Mutations in a minibinder against a DUF4440 domain-containing protein

The binder covers a surface of an alphaproteobacterial DUF4440 domain-containing protein where a glycine-rich helix and several phenylalanines are bordered by largely polar loops. All structures are predicted, and every statement about binding is inferred from them without measurement.

Target sequence: MSTLEIVTKEIVDLHDFFTQWFNGTVERDQLAPRFLSHLDDNVIFIPPEGHILTGDMLKGGFDSGYGSNTDFRIEIRDVAIRQEIGDLVMATYTEWQIGATQSAHKNARVTSVLMKMTTPVTWLHIQETWLPDSVRDAGSFDF

Starting binder sequence: DLEEMIIAALNSPDKEEGLKKIIEYIEDLLEEMDDDPDAEEENPLSKRQLEIFLEKVKETLKKYQEGDEEDAEEALYKLYYFYLIIIYFL

Here is the predicted structure of the unmutated complex.
């Protein structure tokens, strides 16, 4: 498989897991093999609002959040490899959501990720930015 | 708002009182949503999300009341992380 194919599958599979986790349709024992085991011990996640979330914060929040959002749907688009340096890959993608919160029912973001091409792929850093309103409003939410 | 109340409880010398205030706030909000169908649309969290959050706040308060302070403090941080995940990660 190409780097693009491996990275695309990883991103899609993880976000499919997020949907399943928050709608409660996956067994709770899948948190570790489907998500936590893919995270570097020092992973940092930065949502568009600029909070700095650690792996422990992600684990604690996910533990509490199982089955908390049955309307949540995600579609991944526009996966692109930006840099490859040894086994490190920088990629970008867009994430399109329905039902995340009541006040932001339809939203879209661009995400930058740093990954290590281990088996499974290891996520080192995730940073998100809201897509411009004009781009979001022109996009399709038929998923 | 709810985030400010959670942070206030985390920083309070009286965690039980902070948690009781959060419970009262969420219960009042849920009652408002029962009385006014438009109230839910104005809130960042759905009625279902608030109900789940309320249950976990009550569980955390019970841990403090039973003297399981170390477990209760861990649960309180997990409440905050849950809030951050729902509002910002999703």
């Amino acid at each position: 498989m190409s780097t693009l194919e491996i990275v695309t599958k990883e991103i899609v599979d993880l976000h499919d897991f997020f949907t399943q986790w928050f709608n409660g349709t996956v067994e709770r024992d899948q948190l570790a093999p489907r998500f936590l085991s893919h995270l570097d011990d020092n992973v940092i996640f930065i949502p568009p609002e600029g909070h700095i979330l650690t792996g422990d914060m992600l684990k604690g929040g996910f533990d509490s959040g199982y089955g908390s959002n049955t309307d949540f749907r995600i579609e991944i688009r526009d996966v692109a490899i930006r840099q490859e340096i040894g086994d490190l890959v920088m990629a970008t993608y867009t994430e399109w959501q329905i039902g995340a919160t009541q006040s932001a029912h339809k939203n879209a973001r661009v995400t930058s990720v740093l990954m290590k091409m281990t088996t499974p792929v290891t996520w080192l850093h995730i940073q998100e930015t809201w897509l411009p309103d004009s781009v979001r409003d022109a996009g399709s939410f038929d998923f | 708002d709810l985030e400010e109340m959670i942070i206030a409880a985390l920083n309070s010398p009286d965690k039980e009182e902070g948690l009781k205030k959060i419970i009262e706030y969420i219960e009042d909000l849920l009652e408002e949503m029962d009385d006014d169908p438009d109230a839910e649309e104005e809130n960042p969290l759905s009625k279902r999300q608030l109900e789940i959050f309320l249950e976990k706040v009550k569980e955390t308060l019970k841990k403090y009341q039973e003297g399981d302070e170390e477990d209760a403090e861990e649960a309180l941080y997990k409440l905050y992380y849950f809030y951050l995940i729902i509002i910002y990660f999703l």

The 90-residue helical binder engages mainly through its fifth helix and C-terminus. Its I85 lies against target F22, L58, G61 and F62, and its F89 against target F18, F45, L58 and F62. Each candidate carries binder mutations and is compared with the reference, the best design so far, from which it is made.

With F82S/I85Q, predicted affinity is much lower than for the starting design. No reliable complex emerges, so the new contacts are unknown. Both helix 5 positions become polar, and burying an amide against target F22 and F62 may be costly, although neither mutation is tested alone.

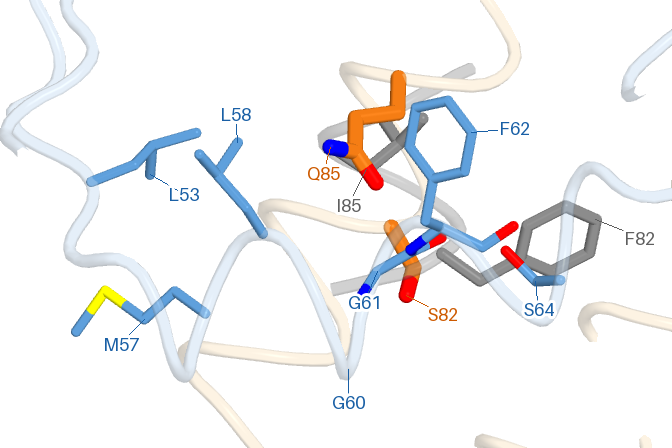
F82S and I85Q near target L58, G61, F62 and S64, with old side chains gray, new ones orange and target residues blue. Throughout, dashed lines are the polar contacts of just the one model drawn; a bond that most other predictions lack is treated as absent in the text.

S46N/Q49L/K56H/F82L also lowers predicted affinity sharply. Binder F82 spans target S64, G65 and S68, whereas leucine reaches only target S64, which binder H56 still touches. Binder N46 and L49 move closer to target Q102 and S68, respectively, while binder E40 leaves target Q102. These mixed changes single out no cause.

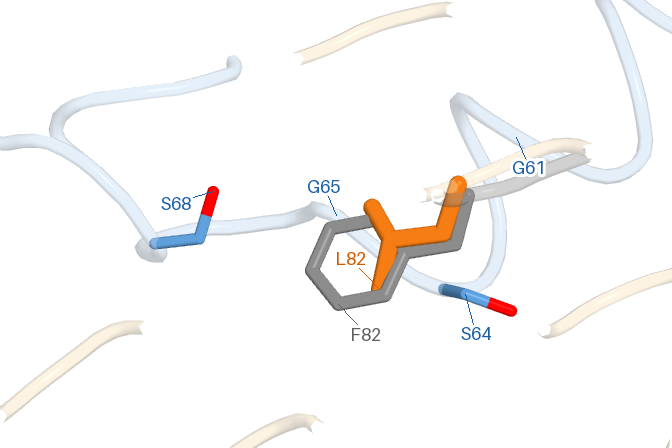
F82L beside target G61, S64, G65 and S68.

For P44L/Y81I, predicted affinity is much lower. The binder loop at position 44 trades a backbone hydrogen bond with target Q102 for contact with target T101. In helix 5, the smaller I81 keeps target M57 but loses target G60. Either loss may matter, as may that of the bond from binder L90 to target R109.

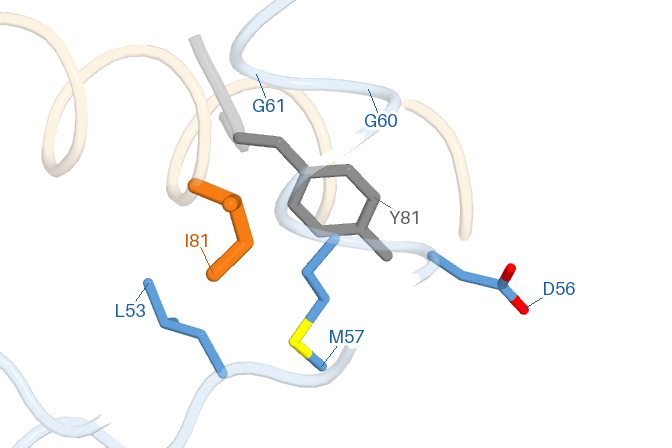
Y81I beside target L53, M57 and G60.

E3D/F82I gives much lower predicted affinity. Binder D3 loses a marginal contact with target H51, and I82 retains only target S64. Binder Y80 takes over from Y88 at target H51, and binder L90 loses its bond to target R109, suggesting a disturbance along helix 5.

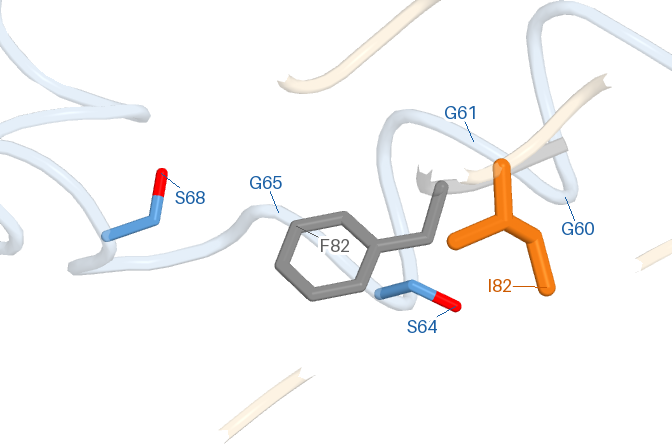
F82I beside target G61, S64, G65 and S68.

Predicted affinity is lower for Y81H/Y88F. Binder H81 keeps target M57 but loses target G60. Binder F88, though lacking the tyrosine hydroxyl, still rests against target P47, E49 and H51, and its backbone bonds to target R109. The reduced contact at position 81, or the lost bond between binder P44 and target Q102, may contribute.

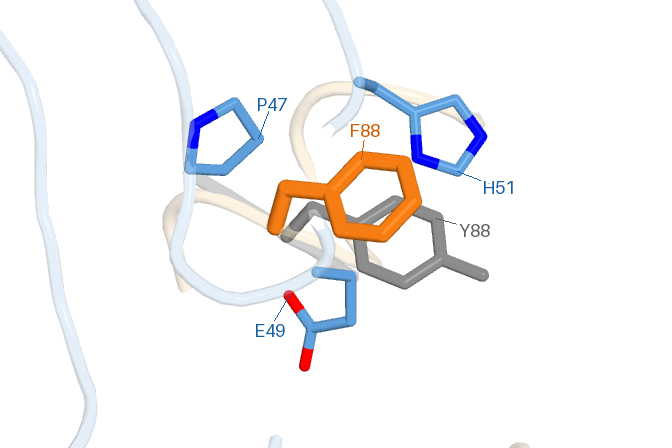
Y88F beside target P47, E49 and H51.

P44T/F89D lowers predicted affinity. The pose shifts, and binder T44 makes no lasting contact. Binder D89 leaves the hydrophobic patch around target F45 and F62 to form hydrogen bonds with target Q97, T101 and Q102. A carboxylate probably suits that patch poorly, and the new bonds appear not to compensate.

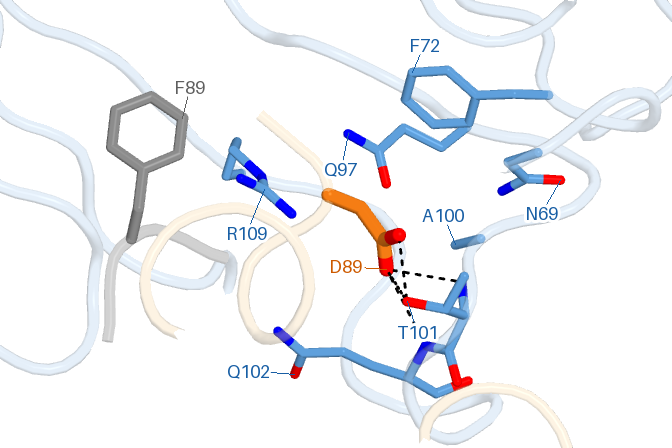
F89D near target F72, Q97, T101 and Q102, with the old binder laid onto the new pose.

With K58R/L90Q, predicted affinity is higher, and this candidate becomes the reference. Binder position 58 has no persistent target contact before or after. At the C-terminus, glutamine stays against target F72 and forms hydrogen bonds with target N69 and T101, while the backbones of binder I86 and I87 bond to target T101 and Q102. An amide plausibly suits this polar rim better than leucine does.

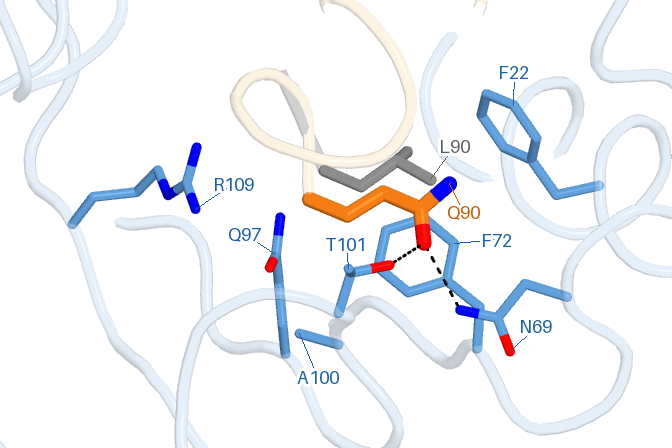
L90Q among target F22, N69, F72 and T101.

F82H/I87Y raises predicted affinity, and both mutations are carried forward. Unlike phenylalanine, binder H82 has a ring that can form hydrogen bonds, and it engages target S64 and the backbone of target G61. Binder Y87 lies against target T101 and Q102 in place of a backbone bond, and binder K56 gains a salt bridge with target D63. These gains may outweigh the loss of backbone bonds to target T101 and R109.

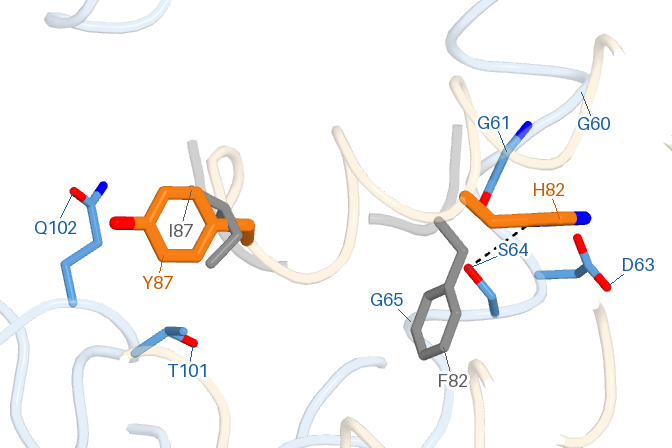
F82H and I87Y with target G61, S64, T101 and Q102.

D71G/H82L/I85V/F89L has higher predicted affinity and replaces the reference. Binder G71 makes no stable contact, L82 gives up the histidine's hydrogen bonds, and V85 preserves contact with target F22, G61 and F62. Binder L89 sits against target F45, P47 and L53, its backbone bonding to target Q97 and R109. Binder residues 86 to 88 also regain backbone bonds, so the smaller side chains may let the helix end seat better.

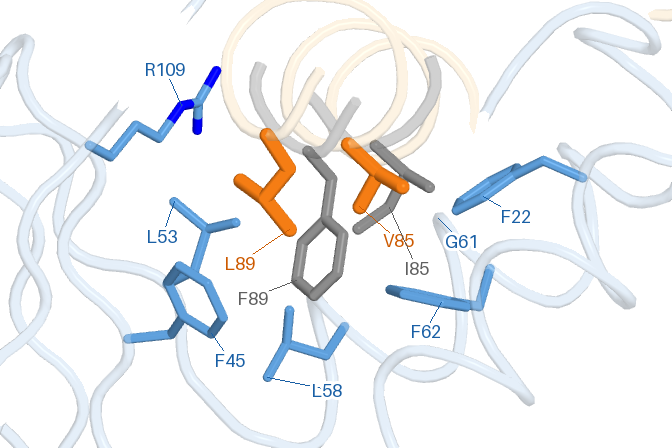
I85V and F89L among target F22, F45, F62 and R109.

For Y87N/Y88R, predicted affinity is much lower. Both positions keep their backbone bonds, but binder N87 no longer lies against target T101 and Q102, and binder R88 loses target H51. Aromatic surface seems valuable here, and the arginine forms no salt bridge despite touching target E49.

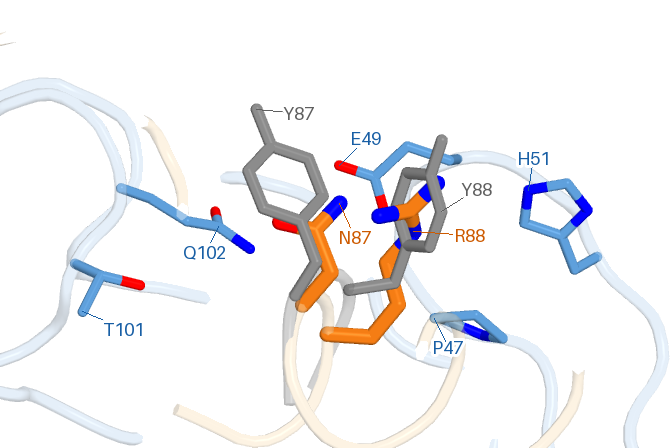
Y87N and Y88R with target P47, E49, H51, T101 and Q102.

R48H/I52Q/Y87F/L89Y brings a large fall in predicted affinity. The binder cannot be placed with confidence, leaving no new contacts to interpret. In the reference, binder R48 bonds to the backbone of target G67 and binder I52 touches target S68. Disrupting these, or crowding target F45 with tyrosine, could contribute.

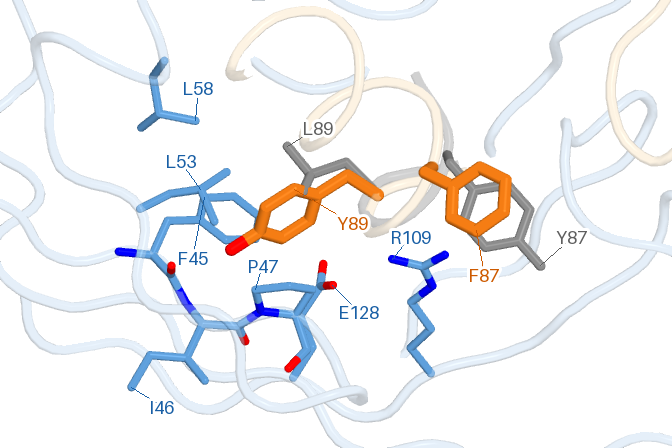
Y87F and L89Y laid onto the earlier design's pose, with target F45, P47, L53 and R109.

Predicted affinity is much lower with E3L/Q49H/K56R/K78A. In helix 4, binder H49 touches target N69 and T101 but lacks glutamine's hydrogen bond to the latter, while binder R56 bonds to the backbone of target S64. Binder positions 3 and 78 have little contact to lose. The missing bond may contribute, along with reduced packing by binder L84, L89 and Q90.

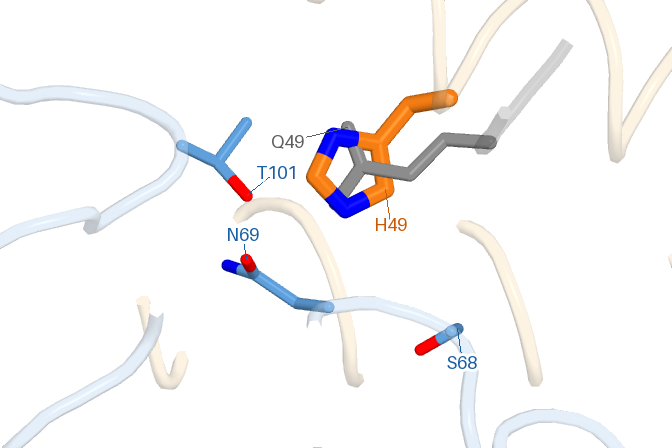
Q49H beside target S68, N69 and T101.

E3G/L45F/Y88F/Q90H likewise gives much lower predicted affinity. Binder H90 stays against target F22 and F72 but loses glutamine's hydrogen bonds with target N69, T101 and Q102. This is a plausible cause, since binder F88 keeps the tyrosine's contacts, F45 moves against target T101, and binder G3 loses only a glancing contact.

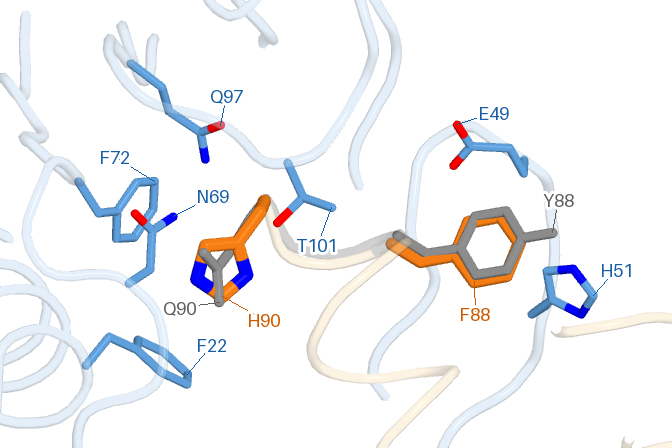
Y88F and Q90H with target E49, H51, N69, F72 and T101.

With K56Q/V85M/Y88Q/Q90Y, predicted affinity drops steeply. Binder Q88 loses target P47, H51 and R109, binder M85 loses target F22, and binder Q56 only grazes target S64. Binder Y90 still meets target F22 and F72 but forms hydrogen bonds through its backbone alone. The penalty may be spread over several positions.

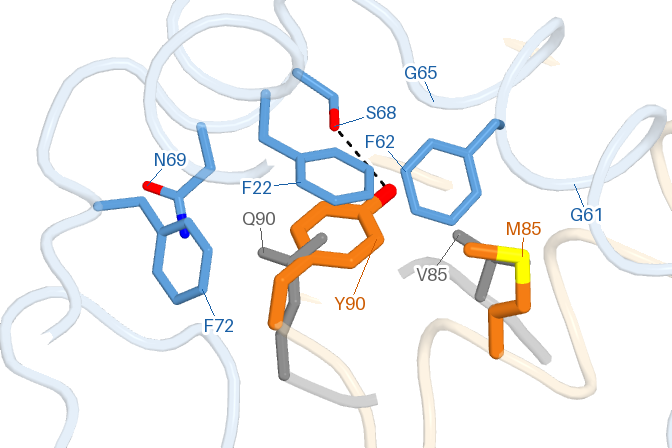
V85M and Q90Y among target F22, G61, F62, N69 and F72.

Q49K/L89I has lower predicted affinity. Binder K49 maintains a hydrogen bond to target T101. The β-branched binder I89 keeps target F45 and Q97 and gains target F62, but loses target P47, L53 and R109. Binder Q90 loses its backbone bond with target Q102 while gaining a bond to target S68. These exchanges do not clearly explain the decline.

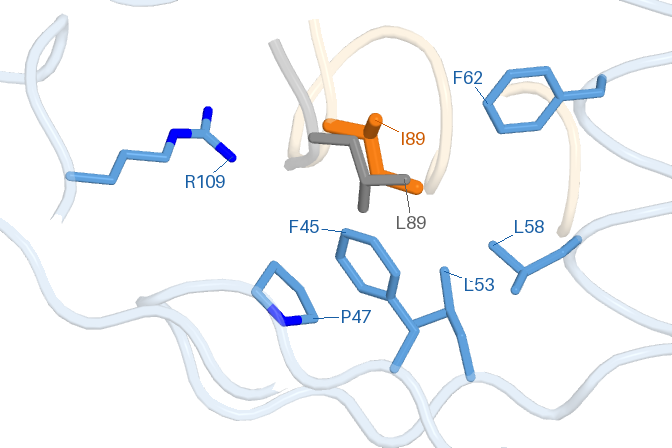
L89I among target F45, P47, L53, F62 and R109.

For V57A/L82A, predicted affinity is higher, and both mutations enter the reference. Binder position 57 has no stable target contact, and A82 only brushes target G61 and S64. Binder R48 and Q49 gain contacts with target S68, and binder Y81 with target G60, although binder L89 loses target P47 and R109. A small side chain may let its neighbors settle against the target's glycine-rich helix.

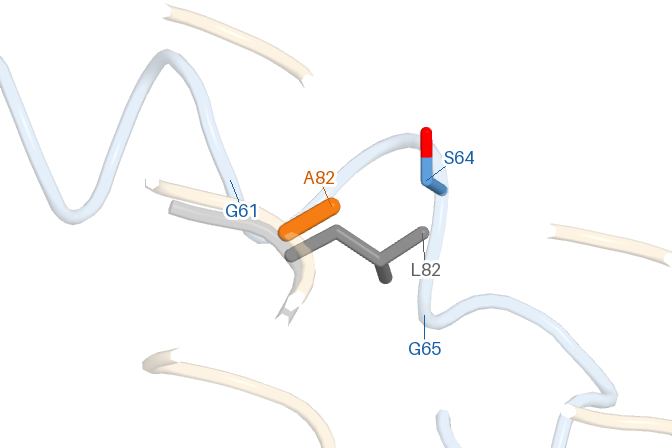
L82A beside target G61, S64 and G65.

L45V/L84A lowers predicted affinity. Binder position 45 remains at the fringe of target T101. Binder L84 spans target H51 and L53, whereas alanine reaches only the latter, and binder I86 loses its backbone bond to target T101. These losses may outweigh the contacts gained elsewhere on helix 5.

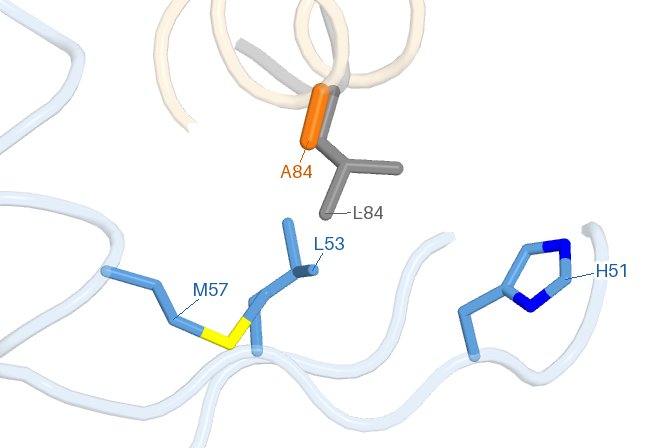
L84A beside target H51, L53 and M57.

Predicted affinity is much lower for I52M/L89E. Binder M52 has only slight contact with target S68, against which isoleucine rests. Binder E89 forms a salt bridge with target R109, but leaves target F62 and approaches target E128. Repulsion between the carboxylates and the cost of burying a charge probably exceed the benefit of the bridge.

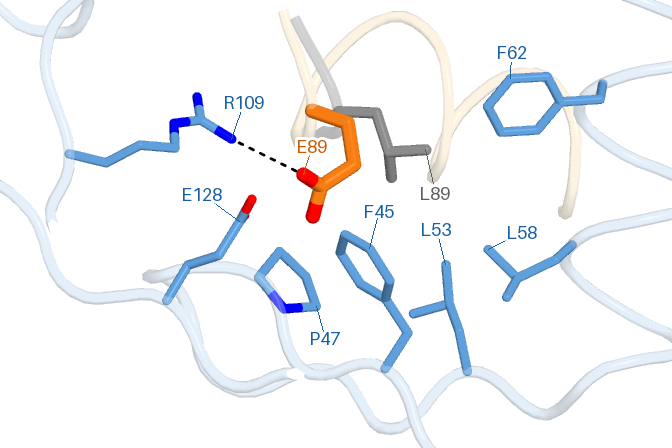
L89E among target F45, F62, R109 and E128.

R48K/A82R/V85Y/L89W gives much lower predicted affinity, and no dependable binding mode is found. The helix 5 mutations all add bulk facing target F45, G61, F62 or S64, so crowding is a reasonable inference. Lysine may also fail to replace the bond from binder R48 to target G67.

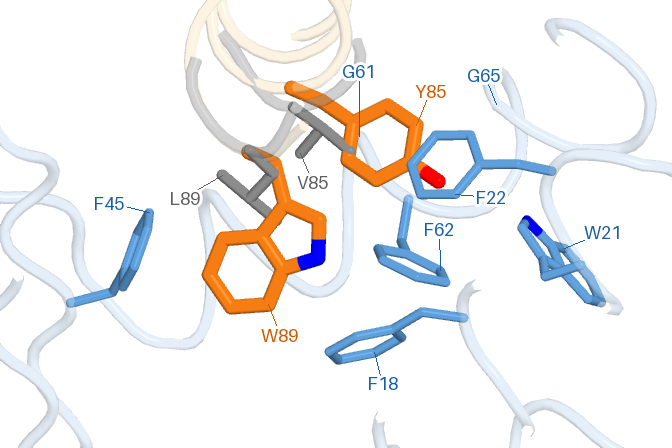
V85Y and L89W laid onto the earlier design's pose, with target F18, F22, F45 and F62.

The best design overall is the reference established by V57A/L82A. It differs from the start by V57A/K58R/D71G/F82A/I85V/I87Y/F89L/L90Q, has much higher predicted affinity, and forms a confidently modelled interface.

Final binder sequence: DLEEMIIAALNSPDKEEGLKKIIEYIEDLLEEMDDDPDAEEENPLSKRQLEIFLEKARETLKKYQEGDEEGAEEALYKLYYAYLVIYYLQ

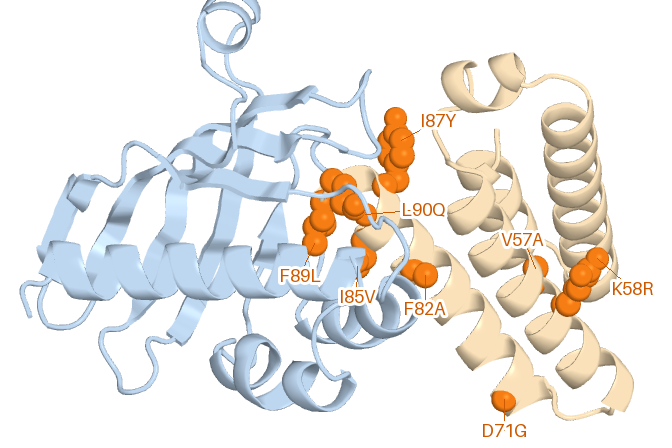
The final complex, with the target pale blue, the binder pale orange and side chains that differ from the start as orange spheres.

The predictions favor an interface carried by the end of binder helix 5, with moderately sized aliphatic residues at its center: V85 against target F22, G61 and F62, binder L89 against target F45 and F62, and binder L84 against target H51 and L53. Around these they favor binder tyrosines, at 81 beside target M57 and G60, at 87 beside target T101 and Q102, and at 88 beside target P47, E49 and H51. The polar rim is served by hydrogen bonds from binder R48, Q49 and Q90 and from the backbone of binder residues 86 to 89. Alanine suffices at binder position 82, where leucine appears in both gains and losses, so context probably matters there.

The predictions disfavor acidic residues at binder position 89, added bulk at 85 and 89, glutamine at 85, rings in place of Q90, and replacement of Y88 or shortening of L84. Because every candidate combines mutations, each of these preferences remains an inference.